Mutating a minibinder against a bacterial FMN-binding protein

Target, an FMN-binding domain-containing protein of the pyridoxamine 5'-phosphate oxidase Alr4036 family: MKNSFSHPDHFIAFIHSIFELRNSQKNHWLKTGVFATTSEKGVPSARMVVVRGVNEKLAIEIHTDSRSNKVLDLQKNPQVEILFYDPLTEIQLKCFGVAKIIHTGPLADAAWEKVPESSKKQYTSLLAPGTVIENTAAVEYRSISHFCIITLETQGIEYLKLGNPHQRIRWSLKNGVGILENLVP

Starting minibinder, 66 residues: QNYGNWEGMTKEEQREYARQQAEEISQERREKIKNGEGSPFDLYAATFSDDDDDEYEEFLDSVFPN

Co-folded model of the target and the binder:
């Protein structure tokens, strides 16, 4: 079958290739995903995020406001997941692992400089994202940027392709070694 | 090329084989959108210029705020 994977590195090369192609289409299904976090007390929270970059180790870069709930969760519980789904090809992809926050320093500065000027305002609201306000017109902005980077260090991937038969595959790191497993869909 | 023998391929053959598998998925998606099967978001995204323009990234920033 075209989607058979005989080796863990084969699967990883395929995943790299799908992520690389996300910029070949404006509406590519891997450009945005559902980012799931868990509070210190185990309360789940999820929201859409934009994938800003994917490196050679499949670390996924996200940009956010350092005051957001997702950042607060990560400071106490760094285990996270990002889920992607394309109804056209009927593929679900899950990347999970440990998130790191990069708020200051050369990497944060470089990423901030690349943010389009029209988009920078979103990181400068007076009040944090999620704050209760009377109406949406009341949002105030200042000059202080709360921009930060989240890097998801991928430790595992689940791939589900619906079909006849359905194909569900998990790649994970066990003691630094990639393991590929077929799963019951 | 021998698609069933990953370890017998050169590194370049491995990259190209994996890339072709990924491109087939992307092509299926493009064909379905071109044929009008996409969601309203897919259809709206298709109205943006493809080259040298950051307009779509700015659009995503406006839709998925912090």
């Amino acid at each position: 079958m075209k989607n058979s994977f005989s080796h863990p590195d084969h699967f990883i090369a395929f995943i790299h290739s799908i992520f690389e192609l996300r910029n070949s289409q404006k509406n590519h299904w891997l450009k945005t995903g559902v980012f799931a976090t868990t509070s210190e007390k185990g309360v789940p929270s999820a929201r859409m995020v934009v994938v800003r970059g994917v490196n050679e180790k499949l670390a996924i870069e996200i940009h956010t406001d350092s005051r957001s709930n997702k950042v607060l969760d990560l400071q106490k519980n760094p285990q996270v997941e990002i889920l992607f789904y394309d109804p056209l090809t009927e593929i679900q992809l899950k990347c999970f692992g440990v998130a790191k926050i990069i708020h200051t320093g050369p990497l944060a500065d470089a990423a901030w400089e690349k943010v389009p000027e029209s988009s920078k305002k979103q990181y400068t609201s007076l009040l944090a994202p999620g704050t209760v306000i009377e109406n949406t017109a009341a949002v105030e902005y200042r000059s202080i940027s709360h921009f930060c980077i989240i890097t998801l260090e991928t430790q595992g991937i689940e791939y589900l392709k619906l079909g006849n038969p359905h194909q569900r595959i998990r790649w994970s790191l066990k003691n630094g070694v990639g393991i590929l497993e077929n799963l019951v869909p | 090329q021998n698609y069933g023998n990953w370890e017998g391929m050169t590194k370049e053959e491995q990259r190209e084989y994996a890339r072709q598998q990924a491109e087939e998925i992307s092509q299926e998606r493009r064909e379905k959108i071109k044929n009008g099967e996409g969601s309203p978001f897919d259809l709206y995204a298709a109205t943006f210029s493809d080259d040298d323009d950051d307009e779509y990234e700015e659009f995503l920033d406006s839709v998925f705020p912090n």

The binder's first helix lay along a target helix carrying His10, Phe14 and Ile18, and reached the target's loops around Asn27 and Leu88. Its short second helix met target Lys26 and Asn27, while its third helix and tail covered strand residues Thr32, Met48, Val50 and Arg52. All structures and binding effects described here were computed, not measured. Each mutant was built on the running best, initially the starting design, and compared with it.

1. Glu24Lys with Asp42Asn gave a predicted loss. In the first helix, Lys24 touched target Met1, where the glutamate had lacked a steady partner. In the second, Asn42 still hydrogen-bonded to target Asn27, now through a backbone atom. Both mutations made the binder less negative, but the contacts did not explain the loss.

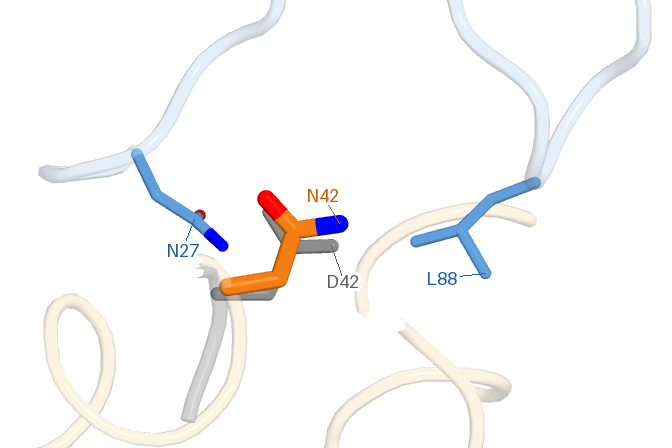
Asp42Asn near target Asn27 and Leu88, with the old side chain gray, the new one orange and target residues blue. Throughout, dashed lines are the polar contacts of just the one model drawn; some don't hold up in repeat predictions, and the text doesn't count them.

2. Ala22Leu with Glu37Ser scored far below the running best, and the model could not place the binder reliably. Ala22, in the first helix, had nestled against target Phe14, Ser17 and Ile18, whereas loop residue Glu37 only grazed target Leu88. Leucine may have been too bulky for that close approach.

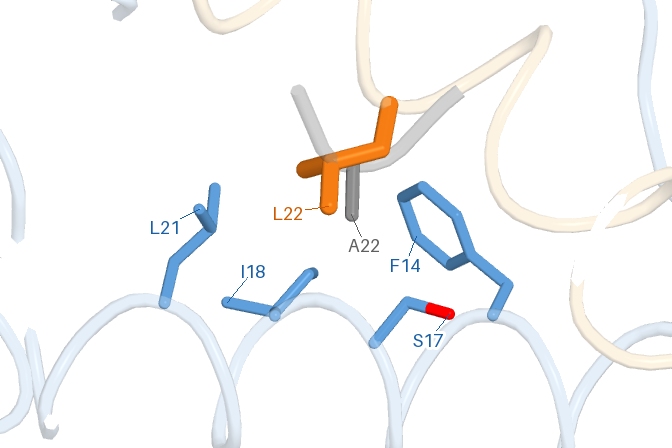
Ala22Leu beside target Phe14, Ser17, Ile18 and Leu21.

3. Lys32Leu with Asp42Asn was much less likely to bind, by the model, and had no dependable pose. Lys32, in the first helix, had rested on target Leu88 and hydrogen-bonded to its backbone. A leucine side chain cannot make that bond, although Asn42, facing target Asn27, could also have contributed.

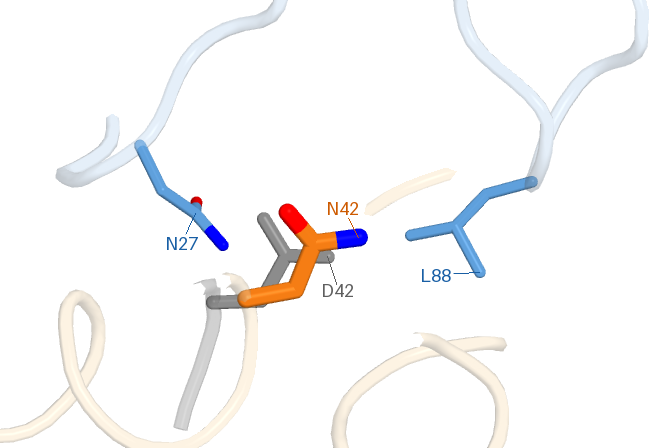
Asp42Asn with target Asn27 and Leu88.

4. Glu24Pro with Lys32Ala brought a large predicted loss, leaving the binding position uncertain. Glu24 had no steady target contact, but proline lacks the backbone NH that a helix needs. Alanine also removed Lys32's reach to target Leu88, so either mutation could have been responsible.

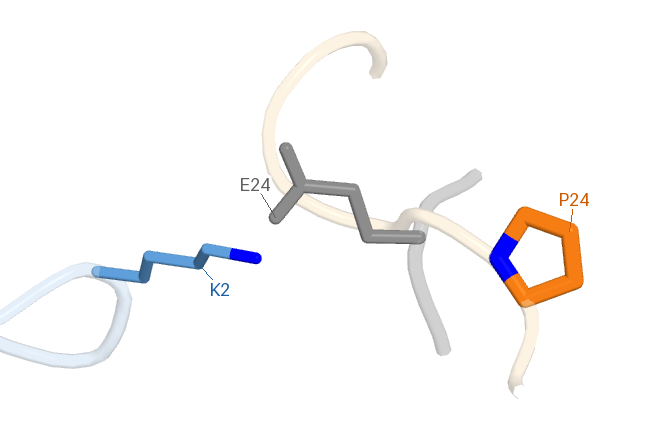
Glu24Pro, overlaid on the earlier design's pose, near target Lys2.

5. With Tyr17Trp and Ala22Leu, predicted binding was sharply reduced, and no convincing complex emerged. Both mutations enlarged first-helix side chains that already touched the target, Tyr17 at His10 and Ala22 at Phe14, Ser17 and Ile18. Sharing Leu22 with mutant 2 strengthened the suspicion of crowding there.

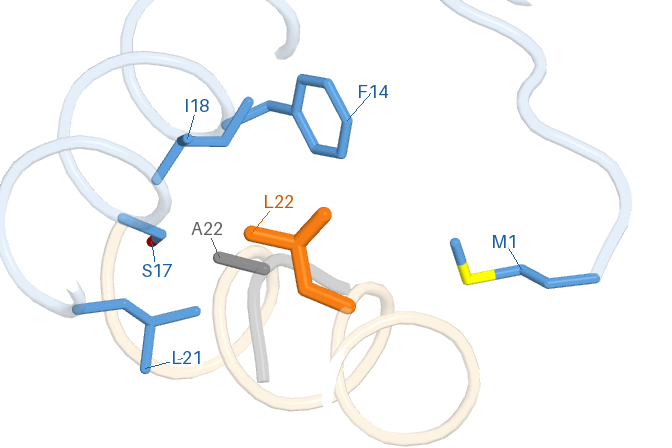
Ala22Leu with target Met1, Phe14, Ser17, Ile18 and Leu21.

6. Ile33Val with Phe64Tyr left predicted binding essentially unchanged. In the first helix, the shorter valine only brushed target Leu88, against which isoleucine had packed. In the tail, tyrosine covered target Thr32, Met48 and Val50 as phenylalanine had, suggesting that either aromatic ring suited this largely nonpolar patch. Neither mutation was kept.

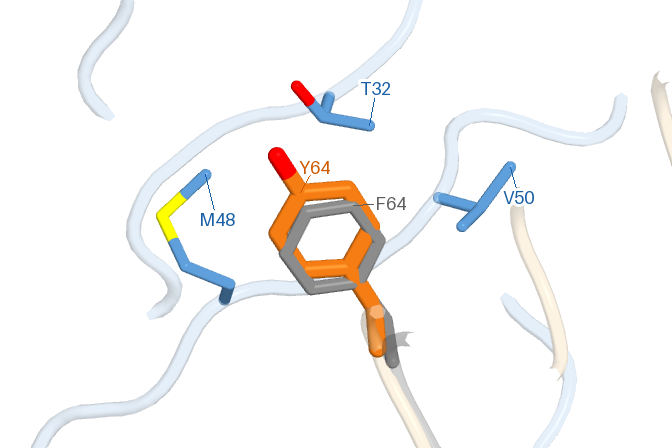
Phe64Tyr against target Thr32, Met48 and Val50.

7. Phe48Ala with Pro65Lys scored below the running best. Loop residue Ala48 packed on target Lys26, which phenylalanine had only skimmed, and position 65 remained in marginal contact with target Gln122. The binder's Asn66, however, lost target Thr64 and Tyr123. Removing the rigid proline may have loosened the tail.

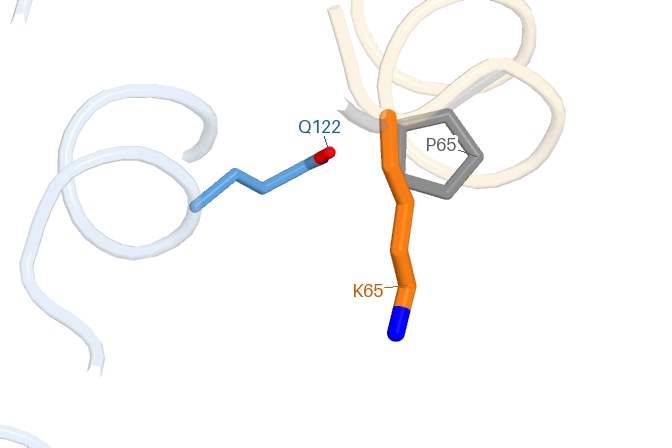
Pro65Lys near target Gln122.

8. Gln21Glu with Asp42Ile produced a predicted gain and became the running best. In the first helix, Glu21 kept the hydrogen bond to target His10 and the contact with Phe14, and also packed on His10; a carboxylate is a good acceptor for histidine. Ile42 traded the hydrogen bond to target Asn27 for nonpolar contact with Pro87. Binder residues Ser26 and Asn66 gained hydrogen bonds to target Gln25 and Thr64, respectively. The credit could not be divided between the mutations.

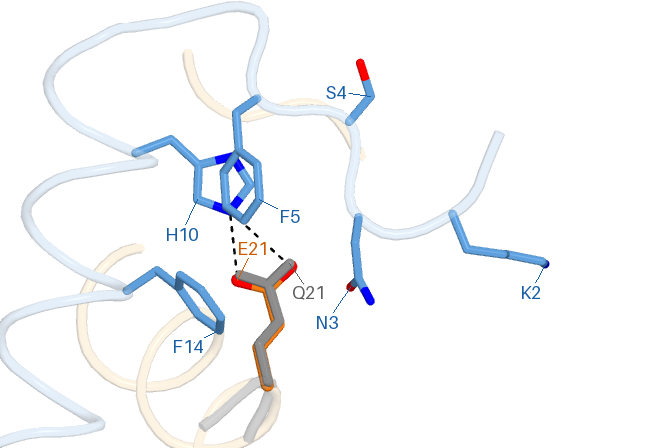
Gln21Glu with target His10, Phe14 and Lys2 through Phe5.

9. Lys32Glu with Glu57Asp caused a large predicted loss. Glu32 still lay against target Leu88 but, lacking lysine's donor group, lost the backbone hydrogen bond. In the third helix, Glu57 had formed salt bridges with target Lys31 and Arg52; the shorter aspartate reached only Lys31. Either missing interaction might have mattered.

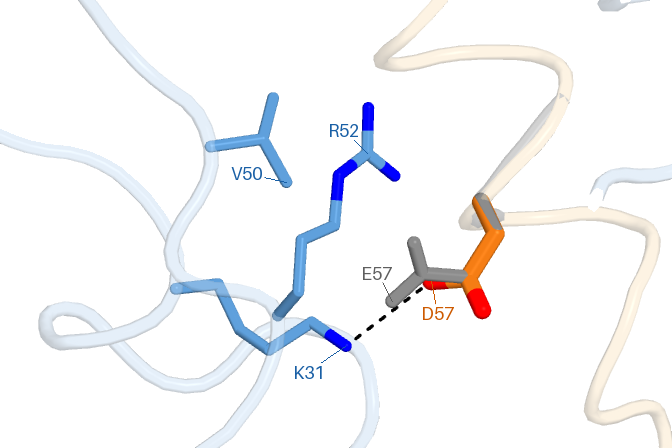
Glu57Asp with target Lys31, Val50 and Arg52.

10. Lys34Ala with Glu57Tyr scored about level with the running best and was not kept. Position 34, in the first helix, had no steady target contact either way. Tyr57 gave up the salt bridges but packed on target Lys31 and Val50, while binder Asp50 gained a hydrogen bond with target Lys26. These contacts may have compensated, so an acid at 57 did not appear indispensable.

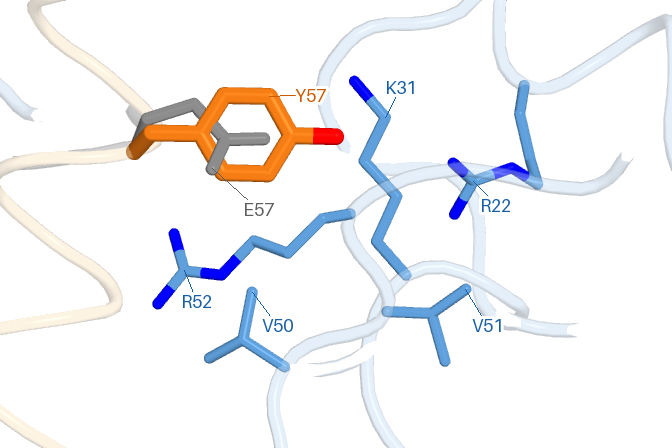
Glu57Tyr with target Arg22, Lys31, Val50, Val51 and Arg52.

11. Arg30Gln with Val63His improved predicted binding, and this mutant became the running best. Arg30, in the first helix, had hardly reached target Gln25. Glutamine, whose amide both donates and accepts, hydrogen-bonded to target Gln25 and Asn27. Nearby, binder Ile42 shifted from target Pro87 to Asn27. Position 63, in the third helix, had no steady contact before or after, making Gln30 the likelier, though unproven, source of the gain.

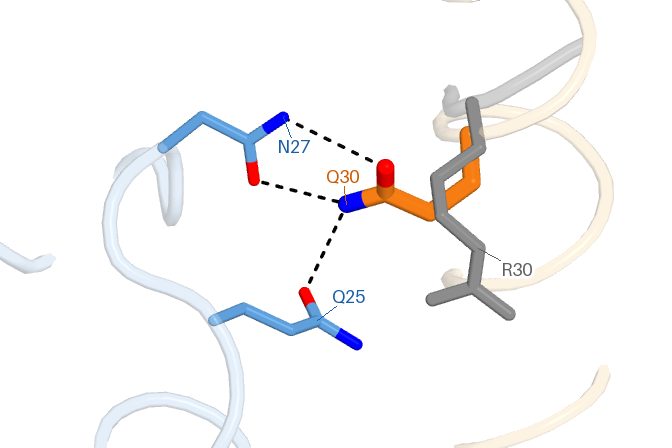
Arg30Gln beside target Gln25 and Asn27.

12. Ala22Ile with Leu60Ile scored far below the running best. Ile22 added target Phe14 and Leu21 to alanine's contacts with Ser17 and Ile18. In the third helix, Ile60 kept leucine's contact with target Val50 and added Lys31. More contact need not mean a better fit: bulk at 22 may have wedged the helices apart, and isoleucine favors a helix less than either residue it replaced.

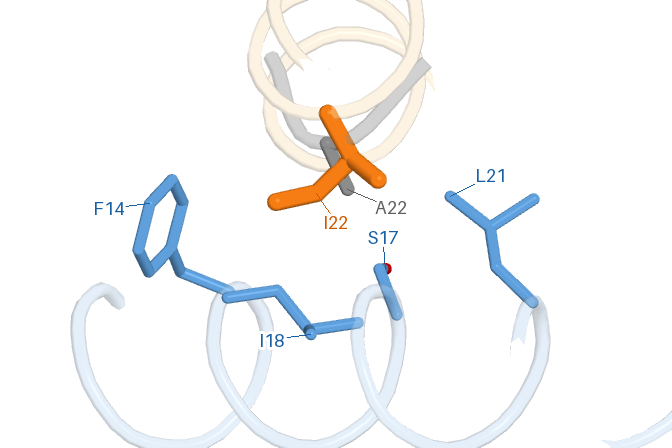
Ala22Ile against target Phe14, Ser17, Ile18 and Leu21.

13. Ser49Asp with Glu57Phe was less likely to bind, by the model. Loop position 49 only grazed target Lys26 with either residue. Phe57 packed on target Val50 and Arg52, giving up the Arg52 salt bridge and the contact with Pro116. Binder residues Gln30 and Ile42 also lost their hold on target Asn27. Since Tyr57 had been tolerated, the missing charge alone was an incomplete explanation.

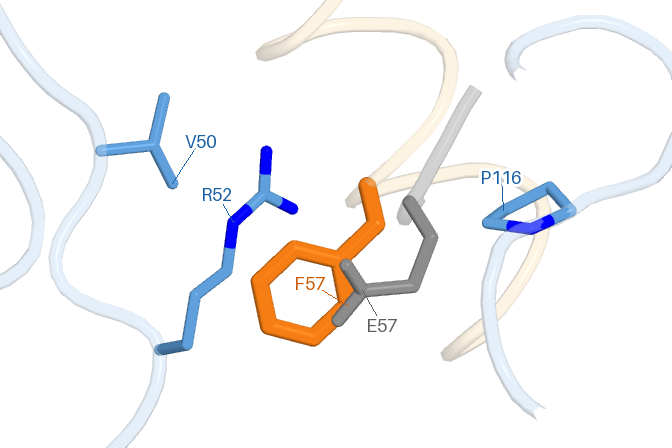
Glu57Phe with target Val50, Arg52 and Pro116.

14. For Tyr3Val with Leu60Phe, predicted binding was reduced. In the binder's opening loop, valine lost tyrosine's contact with target Ser6. Phe60 spread beyond target Val50 onto Lys31 and Thr32, but binder Ile42 lost target Asn27 and binder Asn66 lost target Pro129. The larger ring may have shifted how the binder sat.

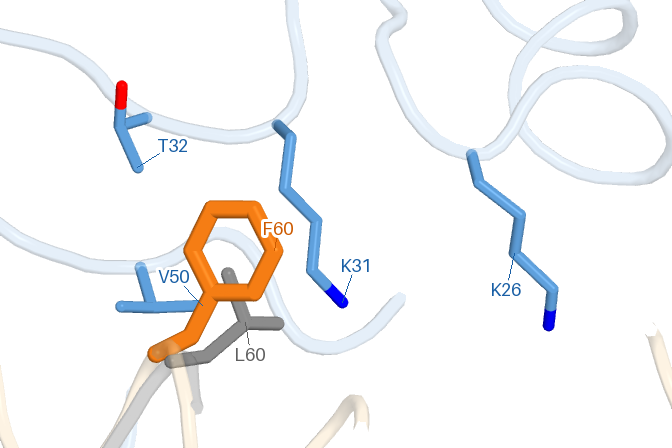
Leu60Phe with target Lys26, Lys31, Thr32 and Val50.

15. Glu23Pro with Glu57Asp led to a large predicted loss, with no trustworthy placement. Glu23 had only brushed target Leu21, so proline more plausibly acted by distorting the first helix. Aspartate also shortened the side chain that had bridged to target Arg52, as in mutant 9.

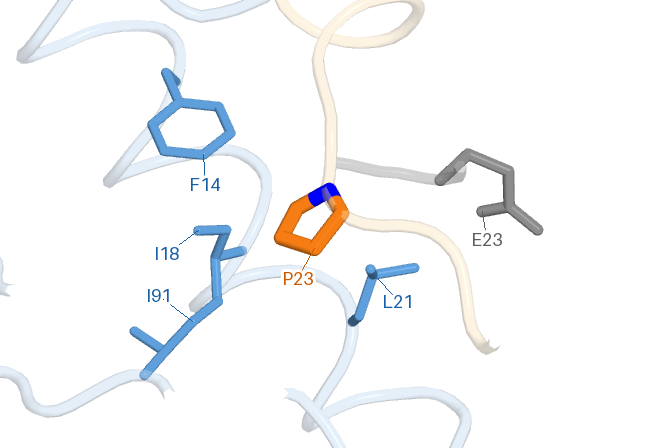
Glu23Pro, overlaid on the earlier design's pose, near target Phe14, Ile18, Leu21 and Ile91.

16. Tyr44Lys with Ser49Lys scored above the running best and replaced it. Position 44, in the second helix, had no steady target contact with either residue, and Lys49 grazed target Lys26 just as serine had. Direct contacts did not account for the gain; an effect on the acidic binder's own fold or charge balance was possible.

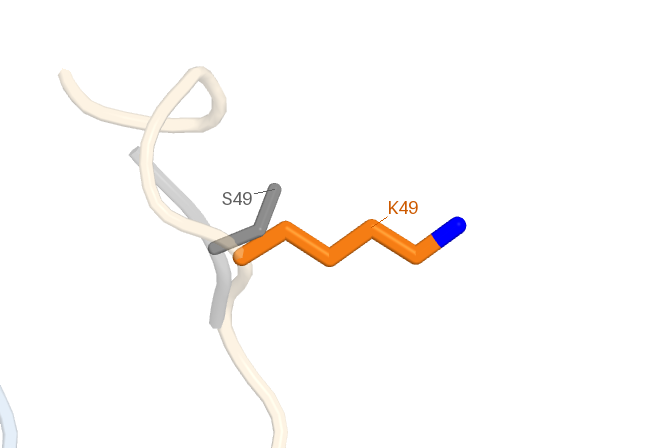
Ser49Lys, with no target residue close enough to be drawn.

Mutant 16 was the best design overall, carrying Gln21Glu, Arg30Gln, Asp42Ile, Tyr44Lys, Ser49Lys and Val63His. It showed a large predicted gain over the start, with a confidently modelled interface.

Final sequence: QNYGNWEGMTKEEQREYARQEAEEISQERQEKIKNGEGSPFILKAATFKDDDDDEYEEFLDSHFPN

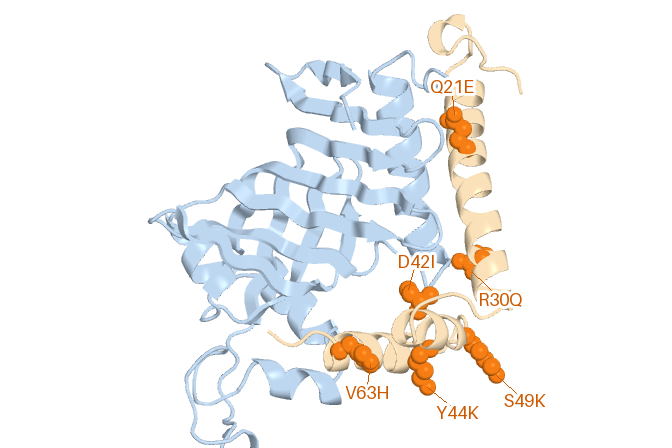
The final complex, with the target pale blue, the binder pale orange and side chains that differ from the start as orange spheres.

Because mutations came in pairs, preferences at individual positions remained inferences. Along the first helix, the predictions favored a small alanine at 22 against target Ser17 and Ile18, a hydrogen-bonding glutamate at 21 for His10, a glutamine at 30 for Gln25 and Asn27, and a lysine at 32 to reach the Leu88 backbone. Binder Trp6, Ile25 and Arg29 also carried the interface, with Arg29 bridging to target Asp86, but were never varied.

Elsewhere, the predictions favored isoleucine at 42, lysines at 44 and 49, leucine at 60 on target Val50, and an aromatic ring at 64 over target Thr32, Met48 and Val50. Binder Glu57 and the untested Asp61 paired with target Arg52, although tyrosine was tolerated at 57. The predictions weighed against bulk at 22, replacing Lys32 or Leu60, shortening Glu57 to aspartate, and putting proline in the first helix.